# Shaping a nanobody against a DUF6318 family protein

The target was a DUF6318 family protein from *Actinomyces bovis*, possibly a single domain of it. The binder was a nanobody of 123 residues.

Target sequence: MDDNTPQGAAKSAQYFLKLYTYAFATGDTSQLAAMSDDECVFCNSVIGNVKQVHDPGGWADHWDFEIESTRYGKPENGEDYLIIEFTLTNPGTLLYQADGTSKQTDAEANQTLRISLAYASGRWTVRGGGNVK

Starting nanobody: QVQLVETGGGLVQAGGSLRLSCAASGSIFNINNVGWFRQAPGKEREFVATITWFPGITYYADSVKGRFTISRDNGKNMVYLQMHSLKPEDTAIYYCAAALYPAIGSAEEYDYWGQGTQVTVSS

This is the structural model for those sequences.
Amino acid sequence: MDDNTPQGAAKSAQYFLKLYTYAFATGDTSQLAAMSDDECVFCNSVIGNVKQVHDPGGWADHWDFEIESTRYGKPENGEDYLIIEFTLTNPGTLLYQADGTSKQTDAEANQTLRISLAYASGRWTVRGGGNVK
Amino acid sequence: QVQLVETGGGLVQAGGSLRLSCAASGSIFNINNVGWFRQAPGKEREFVATITWFPGITYYADSVKGRFTISRDNGKNMVYLQMHSLKPEDTAIYYCAAALYPAIGSAEEYDYWGQGTQVTVSS
């Protein structure tokens, strides 16, 4: 994942998704934050949502995003970042509250997620992300 | 830019049900929280419910817990508010709002707002 290639960027984006689900399961956002640009709005909103779950004593059961296809592209403006576009299924998870009650979240198929990454100092850093139509 | 359009408001008798819909359009990047707020005549705008993108975490105002359900269909860019056991006190203009950053019950945290849809609950 540390190769300065589209394949390296795609592996780094996949790893970011694993850190995403890990953070919701454990409350540990440190590795996700370390892989994220400080000005990444998407990254910071994920970190904040993890805190909203974990601070009162909740958590999510571990889940994995199911990646169905991957595309990549470069910006036309000559910038050094890559865009990785996943088509994925979110299978849902169980969300637990501090009192031990739980709720199953809905599964969502055929979702499109774009992640933008920049290569520097031998690794890919996530600069942004979001849903796309 | 994000545009939000609410539908599904109307007149309903107490004890009845309504389903509000919020359609999002335009460029939808970094929208993590979508919520519903309401404003009754002569009152401040108040929080109703919010839902996150993944894994779809929900939060509710105490006044609507157990009666209202927020949900979303990210494939259609739709957020719904299913309202049951409606009371005259639920009469208000209902607004859909979206936030770029984590947001729960504070209206100041929401970046994009719809025009609102009227819900009127008769006794």
């Amino acid at each position: 994942m540390d190769d300065n290639t589209p394949q390296g960027a795609a592996k780094s984006a996949q790893y970011f998704l694993k850190l995403y689900t890990y953070a919701f399961a454990t409350g540990d956002t440190s590795q996700l934050a370390a892989m994220s640009d400080d000005e990444c709005v998407f990254c910071n909103s994920v970190i904040g949502n993890v805190k909203q779950v974990h601070d009162p004593g909740g958590w999510a059961d571990h889940w994995d995003f199911e990646i169905e296809s991957t595309r990549y592209g470069k910006p036309e403006n000559g910038e050094d970042y890559l865009i990785i576009e996943f088509t994925l299924t979110n299978p849902g998870t169980l969300l637990y509250q501090a009192d031990g009650t739980s709720k199953q979240t809905d599964a969502e198929a055929n979702q499109t997620l774009r992640i933008s990454l920049a290569y520097a100092s031998g690794r890919w850093t996530v600069r942004g992300g979001g849903n796309v139509k | 830019q994000v545009q939000l359009v609410e539908t599904g408001g109307g007149l309903v008798q107490a004890g009845g049900s309504l389903r509000l819909s919020c359609a999002a359009s335009g460029s939808i990047f970094n929208i993590n929280n979508v919520g519903w707020f309401r404003q009754a005549p002569g009152k401040e705008r108040e929080f109703v419910a919010t839902i996150t993108w993944f894994p779809g975490i929900t939060y509710y105002a105490d006044s609507v817990k157990g009666r209202f359900t927020i949900s979303r269909d990210n494939g259609k860019n739709m957020v719904y508010l299913q309202m049951h056991s409606l009371k005259p006190e639920d009469t208000a203009i209902y607004y859909c709002a979206a936030a770029l950053y984590p947001a729960i019950g504070s209206a100041e945290e929401y970046d994009y707002w719809g025009q609102g849809t009227q819900v009127t609950v008769s006794s």

Residues are numbered sequentially along each chain, not by an antibody scheme. The site spanned helices, strands and loops of the target. The binder's CDR1 loop lay near target Val41, Ser45 and Val132, while CDR3 rested on the helical stretch from Val41 to Gln52. CDR2 met a largely hydrophobic patch including target Tyr20, Phe24, Phe42, Trp63 and Phe65, bordered by polar Asn90, Glu108 and Gln111.

All structures and binding outcomes here were computed, not measured. Each trial altered the best design so far and was compared with it.

## Trial 1: Position 33

The change was serine in place of the binder's Asn33, a CDR1 residue that only grazed target Asn49. The predicted effect on binding was strongly unfavorable, and the change was discarded. No reliable pose emerged. So faint a contact does not explain this, although the asparagine may have supported its own loop.

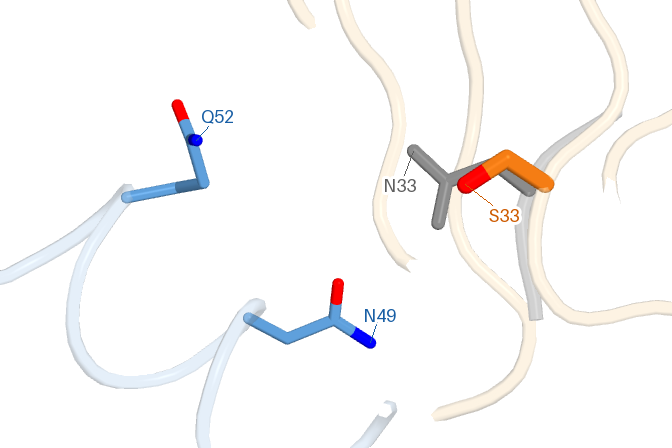
Serine in place of Asn33 near target Asn49 and Gln52, with the old side chain gray, the new one orange and target residues blue. Only one of the repeated predictions is pictured each time, with dashes for its possible hydrogen bonds; some don't hold up in repeat predictions, and the text doesn't count them.

## Trial 2: Position 56

Aspartate went in place of the binder's Gly56, which lightly touched target Thr105 from CDR2. This was predicted to weaken binding greatly, so glycine stayed. The variant could not be placed with confidence. Glycine permits backbone angles that other residues resist, and a negative charge may also have been unwelcome near target Glu108.

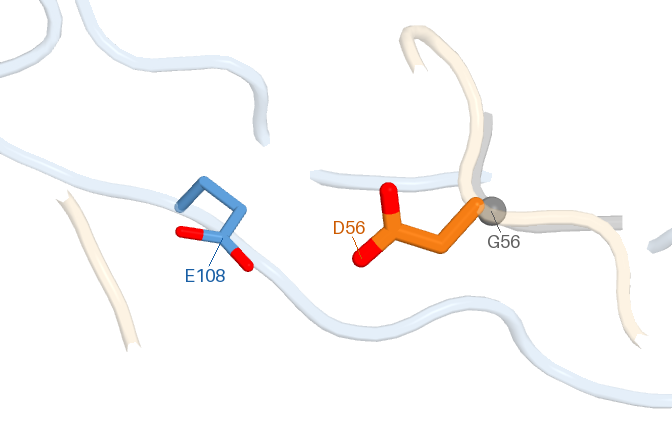
Aspartate in place of Gly56, with target Glu108.

## Trial 3: Positions 32 and 104

The binder received serine in place of Asn32 and tryptophan in place of Ile104. Asn32 in CDR1 had packed against and hydrogen-bonded to target Ser45, while Ile104 in CDR3 had rested on target Gln52. The variant was expected to lose much affinity and was set aside. Its pose was uncertain. Serine might have been too short for the bond, or tryptophan too bulky, but the effects could not be separated.

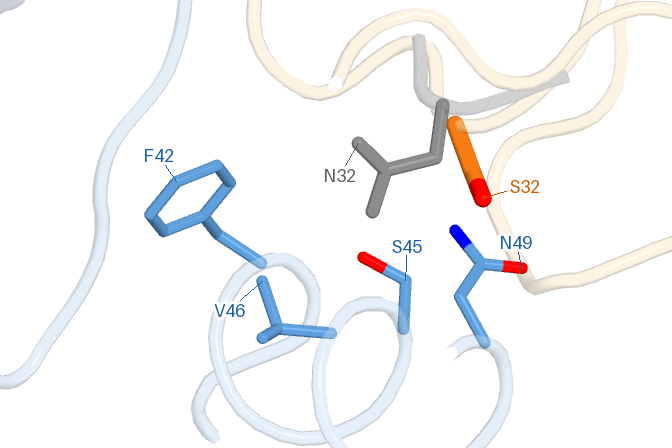
Serine in place of Asn32, overlaid on the earlier design's pose, with target Phe42, Ser45, Val46 and Asn49.

## Trial 4: Position 59

The change was methionine in place of the binder's Tyr59, a CDR2 residue that brushed target Gln52 and Val53. Computed binding dropped steeply, and tyrosine was retained. No dependable arrangement of the complex was found, a result that the tyrosine's marginal contacts do not account for.

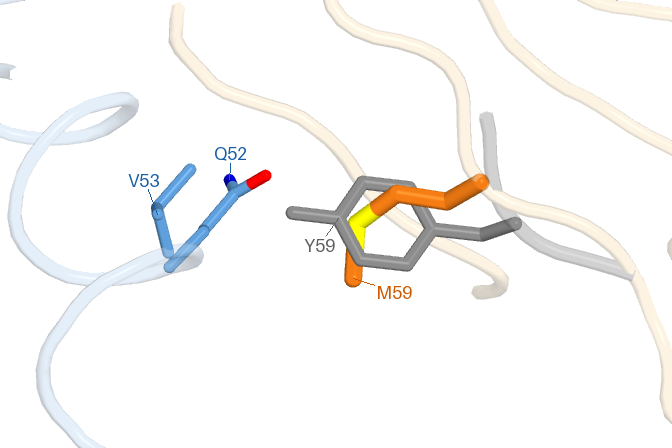
Methionine in place of Tyr59, with target Gln52 and Val53.

## Trial 5: Position 59

Serine went in place of the same binder residue, Tyr59, at the rim beside target Gln52 and Val53. The predicted effect on binding was essentially null, and the change was not adopted.

Ser59 still grazed target Gln52. Elsewhere, binder Trp53 gained packing on target Tyr20, and the backbone of binder Gly75 bonded to target Gln111. An aromatic ring thus seemed dispensable at position 59, so its loss alone could not explain the methionine result.

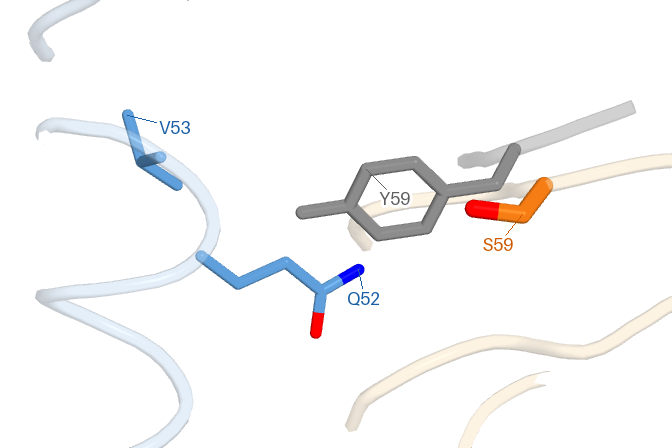
Serine in place of Tyr59, with target Gln52 and Val53.

## Trial 6: Positions 29 and 33

The binder's CDR1 received leucine in place of Phe29, which packed on target Val132, and tyrosine in place of Asn33, which skimmed target Asn49. The pair was predicted to weaken binding severely and was rejected. No convincing pose remained. Replacing Asn33 had already proved costly, making it a plausible cause, but leucine could have contributed too.

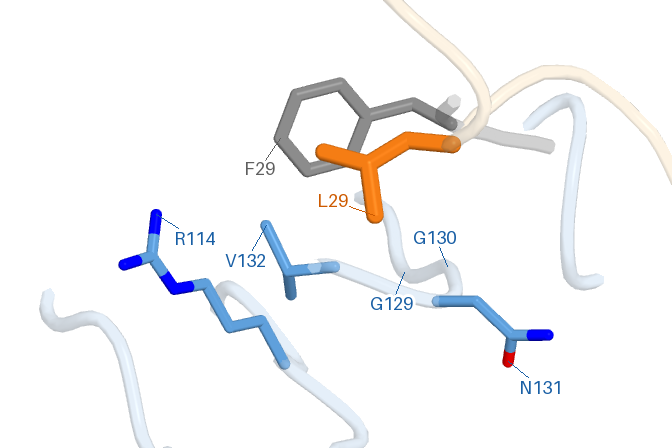
Leucine in place of Phe29, overlaid on the earlier design's pose, with target Arg114 and Gly129 through Val132.

## Trial 7: Position 53

The change was tyrosine in place of the binder's Trp53, whose large ring reached from CDR2 to target Phe42, Leu113 and Asn131. The variant was expected to gain affinity and became the best design so far.

Tyr53 kept the packing on target Phe42 and Leu113, though not on Asn131. Added contact therefore did not explain the gain. A smaller ring with a polar tip may have fitted this partly hydrophobic, partly polar spot more comfortably.

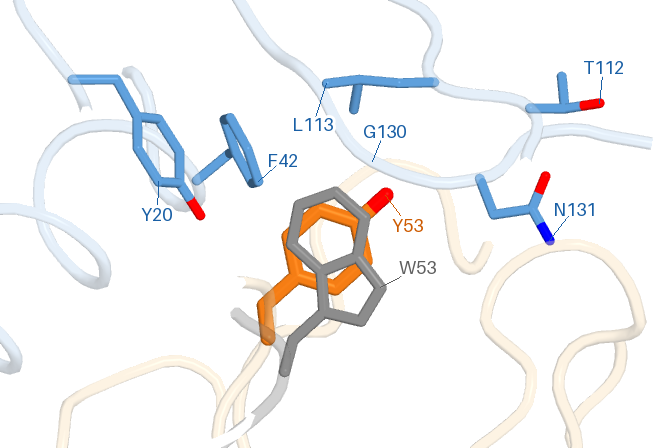
Tyrosine in place of Trp53, with target Tyr20, Phe42, Leu113 and Asn131.

## Trial 8: Positions 29 and 54

The binder received tyrosine in place of Phe29 and asparagine in place of Phe54. Phe29 had packed on target Gly129 and Val132. Phe54 in CDR2 had packed on target Tyr20, Phe65, Asn90 and Gln111, with its backbone hydrogen-bonded to Tyr20. Computed binding rose, and both changes were carried forward.

Tyr29 lay against target Arg114 and Gly128 through Gly130, bonding to Ser116 and the backbones of Gly128 and Gly129. Asn54 kept the Tyr20 bond and Phe65 packing, and added hydrogen bonds to target Asn90 and Gln111. Binder Asn74, in the framework, also engaged Gln111, and binder Tyr53 reached target Asn131, while binder Ile57 left target Phe24. Both new side chains offered polar partners that phenylalanine could not, which may explain the gain, but neither was tested alone.

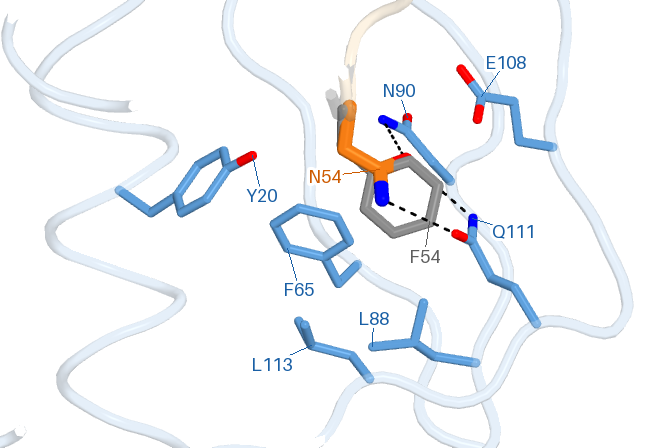
Asparagine in place of Phe54, with target Tyr20, Phe65, Asn90 and Gln111.

## Trial 9: Positions 55 and 102

Isoleucine went in place of the binder's Pro55, and valine in place of Pro102. Pro55 in CDR2 had nestled against target Phe24, Trp63 and Thr105, and Pro102 in CDR3 against target Ser45, Gly48 and Asn49. The predicted effect was highly unfavorable, and both prolines stayed. The binder had no trustworthy placement. Proline restrains the backbone, so either replacement might have loosened a contact loop.

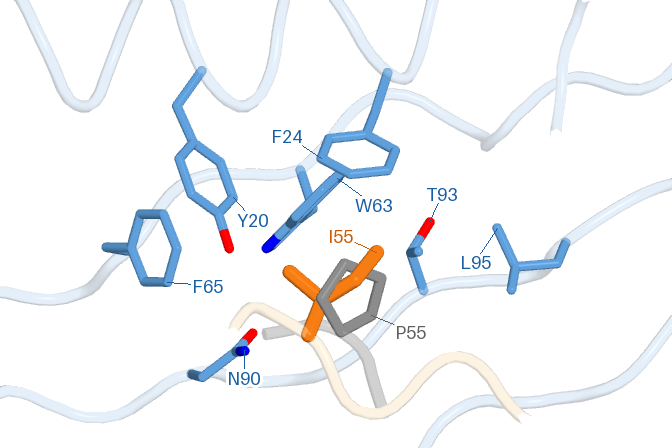
Isoleucine in place of Pro55, with target Tyr20, Phe24, Trp63 and Phe65.

## Trial 10: Position 52

The change was leucine in place of the binder's Thr52, which packed on target Asn49 from CDR2. It was predicted to weaken binding substantially and was discarded.

Leu52 still touched target Asn49, and the backbone of binder Asn54 gained a bond to that residue. However, binder Tyr53 lost its packing on target Phe42 and Asn131, and Asn54 left target Phe65. The larger side chain probably displaced its neighbors in the loop.

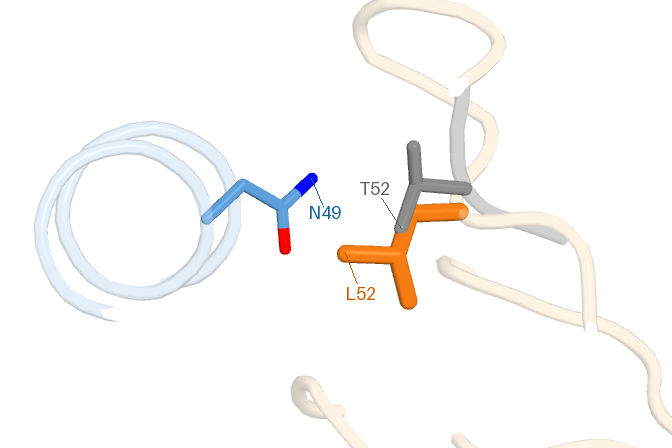
Leucine in place of Thr52, with target Asn49.

## Trial 11: Position 55

Valine alone went in place of the binder's Pro55, which sat against target Phe24, Trp63 and Thr105. The variant was expected to lose a great deal of affinity, so proline remained. No reliable pose was obtained. Because valine is hydrophobic and similar in size, proline's ring shape or backbone restraint was probably what mattered.

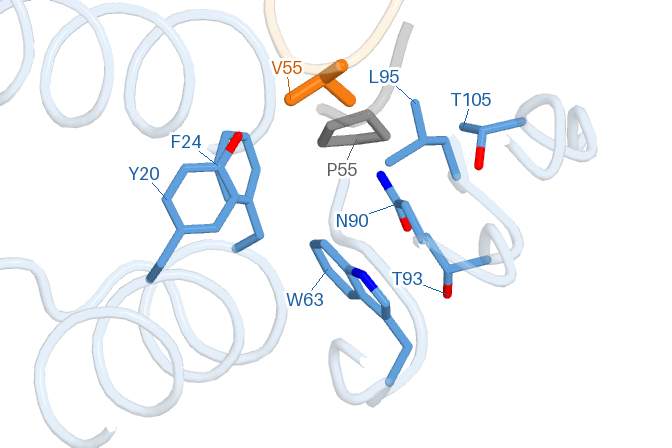
Valine in place of Pro55, with target Phe24, Trp63 and Thr105.

## Trial 12: Positions 52 and 56

The binder received tryptophan in place of Thr52, which rested on target Asn49, and alanine in place of Gly56, whose backbone in this design bonded to target Glu108. Computed binding fell sharply, and neither change was kept. The docking was uncertain. Both positions had already responded poorly to larger residues, so either could have crowded the loop.

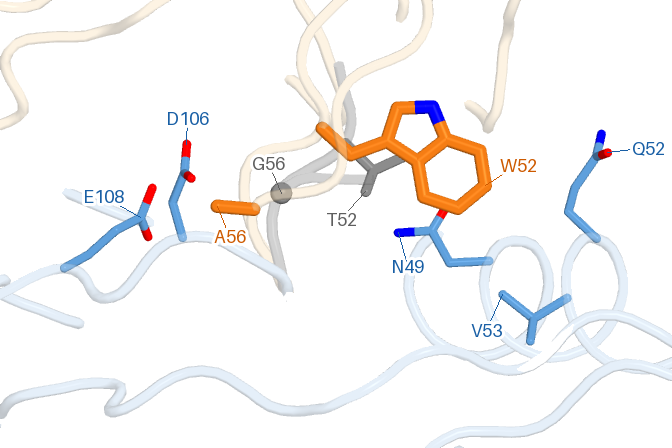
Tryptophan in place of Thr52 and alanine in place of Gly56, with target Asn49, Gln52 and Glu108.

## Trial 13: Positions 53 and 54

Methionine went in place of the binder's Tyr53, and leucine in place of Asn54. Tyr53 had packed on target Phe42, Leu113 and Asn131. Asn54 had packed on target Phe65 and bonded to Asn90 and Gln111. Both had backbone bonds to target Tyr20.

The predicted effect was strongly unfavorable, and the pair was rejected. No credible pose resulted. Losing the ring, the amide's hydrogen bonds or both could have been responsible.

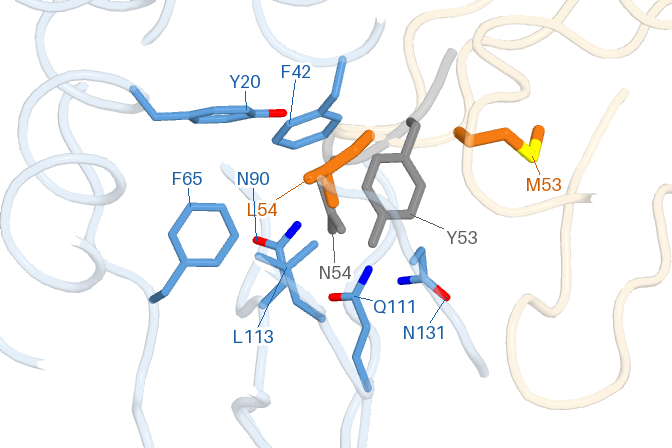
Methionine in place of Tyr53 and leucine in place of Asn54, with target Phe42, Asn90, Gln111 and Leu113.

## Trial 14: Positions 55 and 102

The binder received serine in place of Pro55, which packed on target Phe24, Trp63 and Thr105, and glutamate in place of Pro102, which lay along target Ser45, Gly48 and Asn49. These changes were predicted to weaken binding greatly and were discarded. The complex could not be modelled confidently. Losing Pro55 may have sufficed, leaving the role of position 102 unresolved.

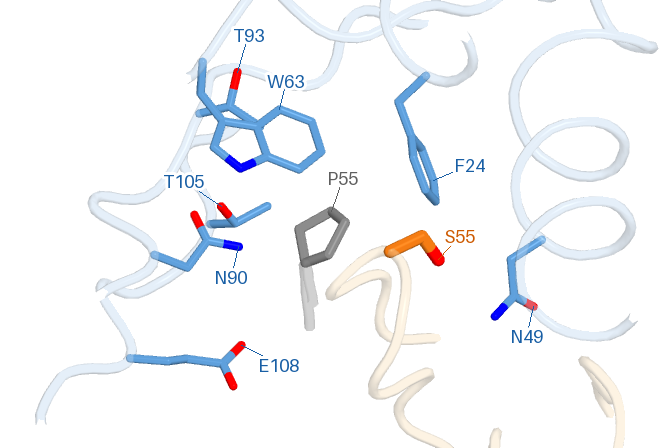
Serine in place of Pro55, overlaid on the earlier design's pose, with target Phe24, Trp63 and Thr105.

## Trial 15: Position 30

The change was phenylalanine in place of the binder's Asn30, a CDR1 residue that packed on target Val41. The variant was expected to gain affinity and became the best design so far.

Phe30 packed on target Phe42, Ser45 and Asn131, and binder Ile28 gained contact with target Arg114. In exchange, binder Tyr29 lost packing on target Arg114 and Gly129, and binder Asn74 lost a backbone bond to target Asn131. The ring likely covered the surface around Phe42 better than a small amide could.

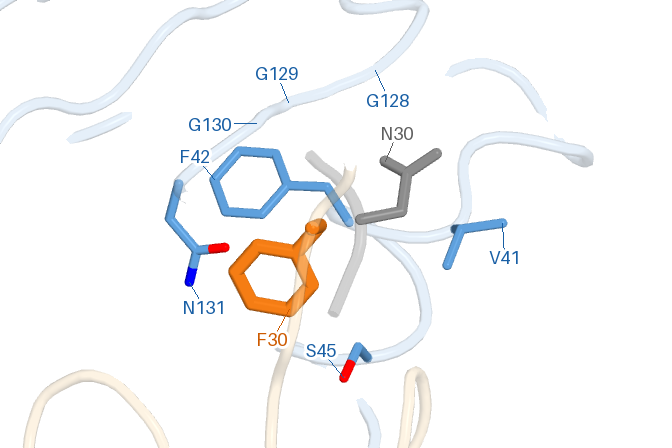
Phenylalanine in place of Asn30, with target Val41, Phe42, Ser45 and Asn131.

## Trial 16: Position 53

Phenylalanine went in place of the binder's Tyr53, which now packed on target Asn131. Computed binding dropped steeply, and tyrosine was retained.

Phe53 only brushed target Tyr20 and Glu108. Glu108 gained backbone bonds from binder Asn54 and Gly56 and a salt bridge with binder Arg72. Meanwhile, binder Ile28 left target Arg114, and binder Asn74 lost its backbone bond to Glu108 and its packing on target Gln111. Tyrosine and tryptophan both carry a polar group, which may have helped seat the ring, although no hydrogen bond from the hydroxyl was seen.

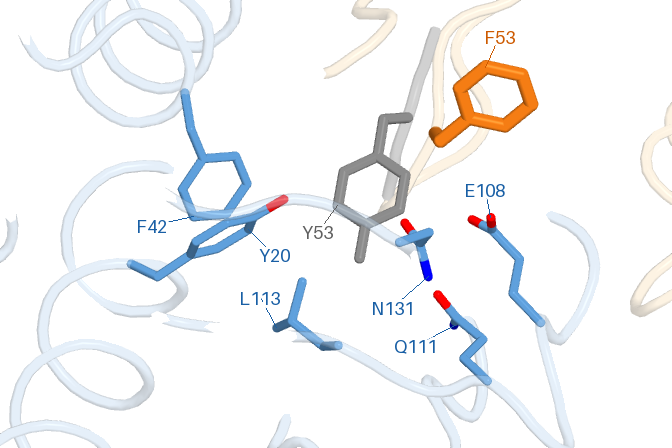
Phenylalanine in place of Tyr53, with target Tyr20, Phe42, Glu108 and Asn131.

## Trial 17: Position 26

The change was serine in place of the binder's Gly26, which grazed target Val132 and Lys133 from CDR1. The predicted effect on binding was unfavorable, so glycine stayed.

Ser26 made no consistent target contact. Binder Ile28 left target Arg114, and binder Phe30 left target Phe42 and Ser45. New hydrogen bonds from binder Asn33, Tyr53 and Asn74 did not compensate. Glycine's flexibility may have helped position the residues that followed it.

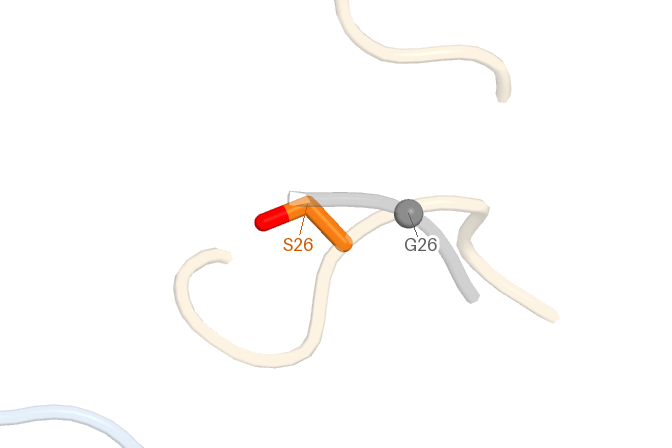
Serine in place of Gly26, with no target residue close enough to be drawn.

## Trial 18: Position 27

Proline went in place of the binder's Ser27, a CDR1 residue lightly touching target Val132. This was predicted to weaken binding severely and was not kept.

Pro27 had no lasting target contact. Binder Tyr29 gained packing on target Val132, and the backbones of binder Asn54 and Gly56 bonded to target Glu108. Again, however, binder Ile28 lost target Arg114, and binder Phe30 lost target Phe42 and Ser45. The rigid proline probably redirected the loop.

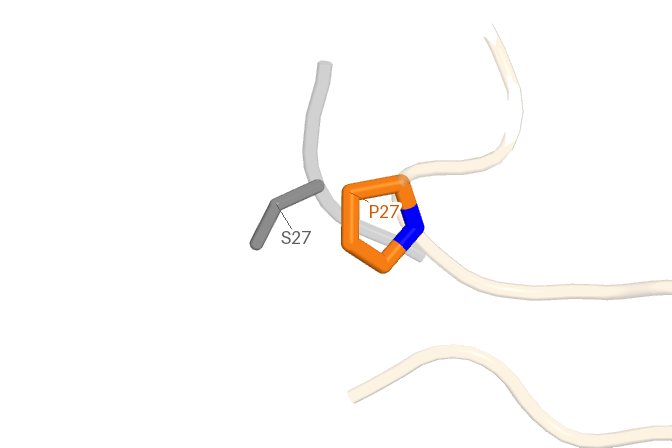
Proline in place of Ser27, with no target residue close enough to be drawn.

## The resulting design

The best design overall came from trial 15 and carried Tyr29, Phe30, Tyr53 and Asn54. It was predicted to bind far better than the starting nanobody, with a confidently modelled interface.

Final nanobody: QVQLVETGGGLVQAGGSLRLSCAASGSIYFINNVGWFRQAPGKEREFVATITYNPGITYYADSVKGRFTISRDNGKNMVYLQMHSLKPEDTAIYYCAAALYPAIGSAEEYDYWGQGTQVTVSS

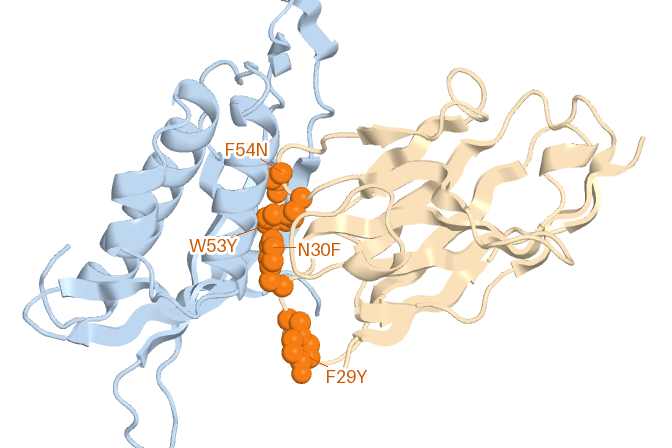
The whole final complex, with the target pale blue, the binder pale orange and side chains differing from the start as orange spheres.

## What the target wants from a binder

In CDR1, the predictions favored phenylalanine at binder position 30, against target Phe42, Ser45 and Asn131. Beside it, binder Tyr29 made backbone bonds with target Asn131 and Val132, and binder Asn32 bonded to target Ser45 and Asn49.

In CDR2, they favored small threonine at position 52, tyrosine at 53, and proline at 55 against target Phe24 and Trp63. Asparagine at 54 suited target Asn90 and Gln111, although its benefit was never separated from that of Tyr29. Binder Asn74 added bonds to target Glu108 and Gln111, while CDR3 residues Tyr101, Pro102 and Ile104 covered the helical stretch from target Val41 to Gln52.

The predictions argued against bulk at binder positions 52 and 56, phenylalanine at 53, proline at 27, methionine at 59, and replacing Gly26, Asn33 or Pro55. Overall, they favored matching rings and polar groups to their target neighbors while preserving the residues that appeared to shape the loops, even those that scarcely touched the target.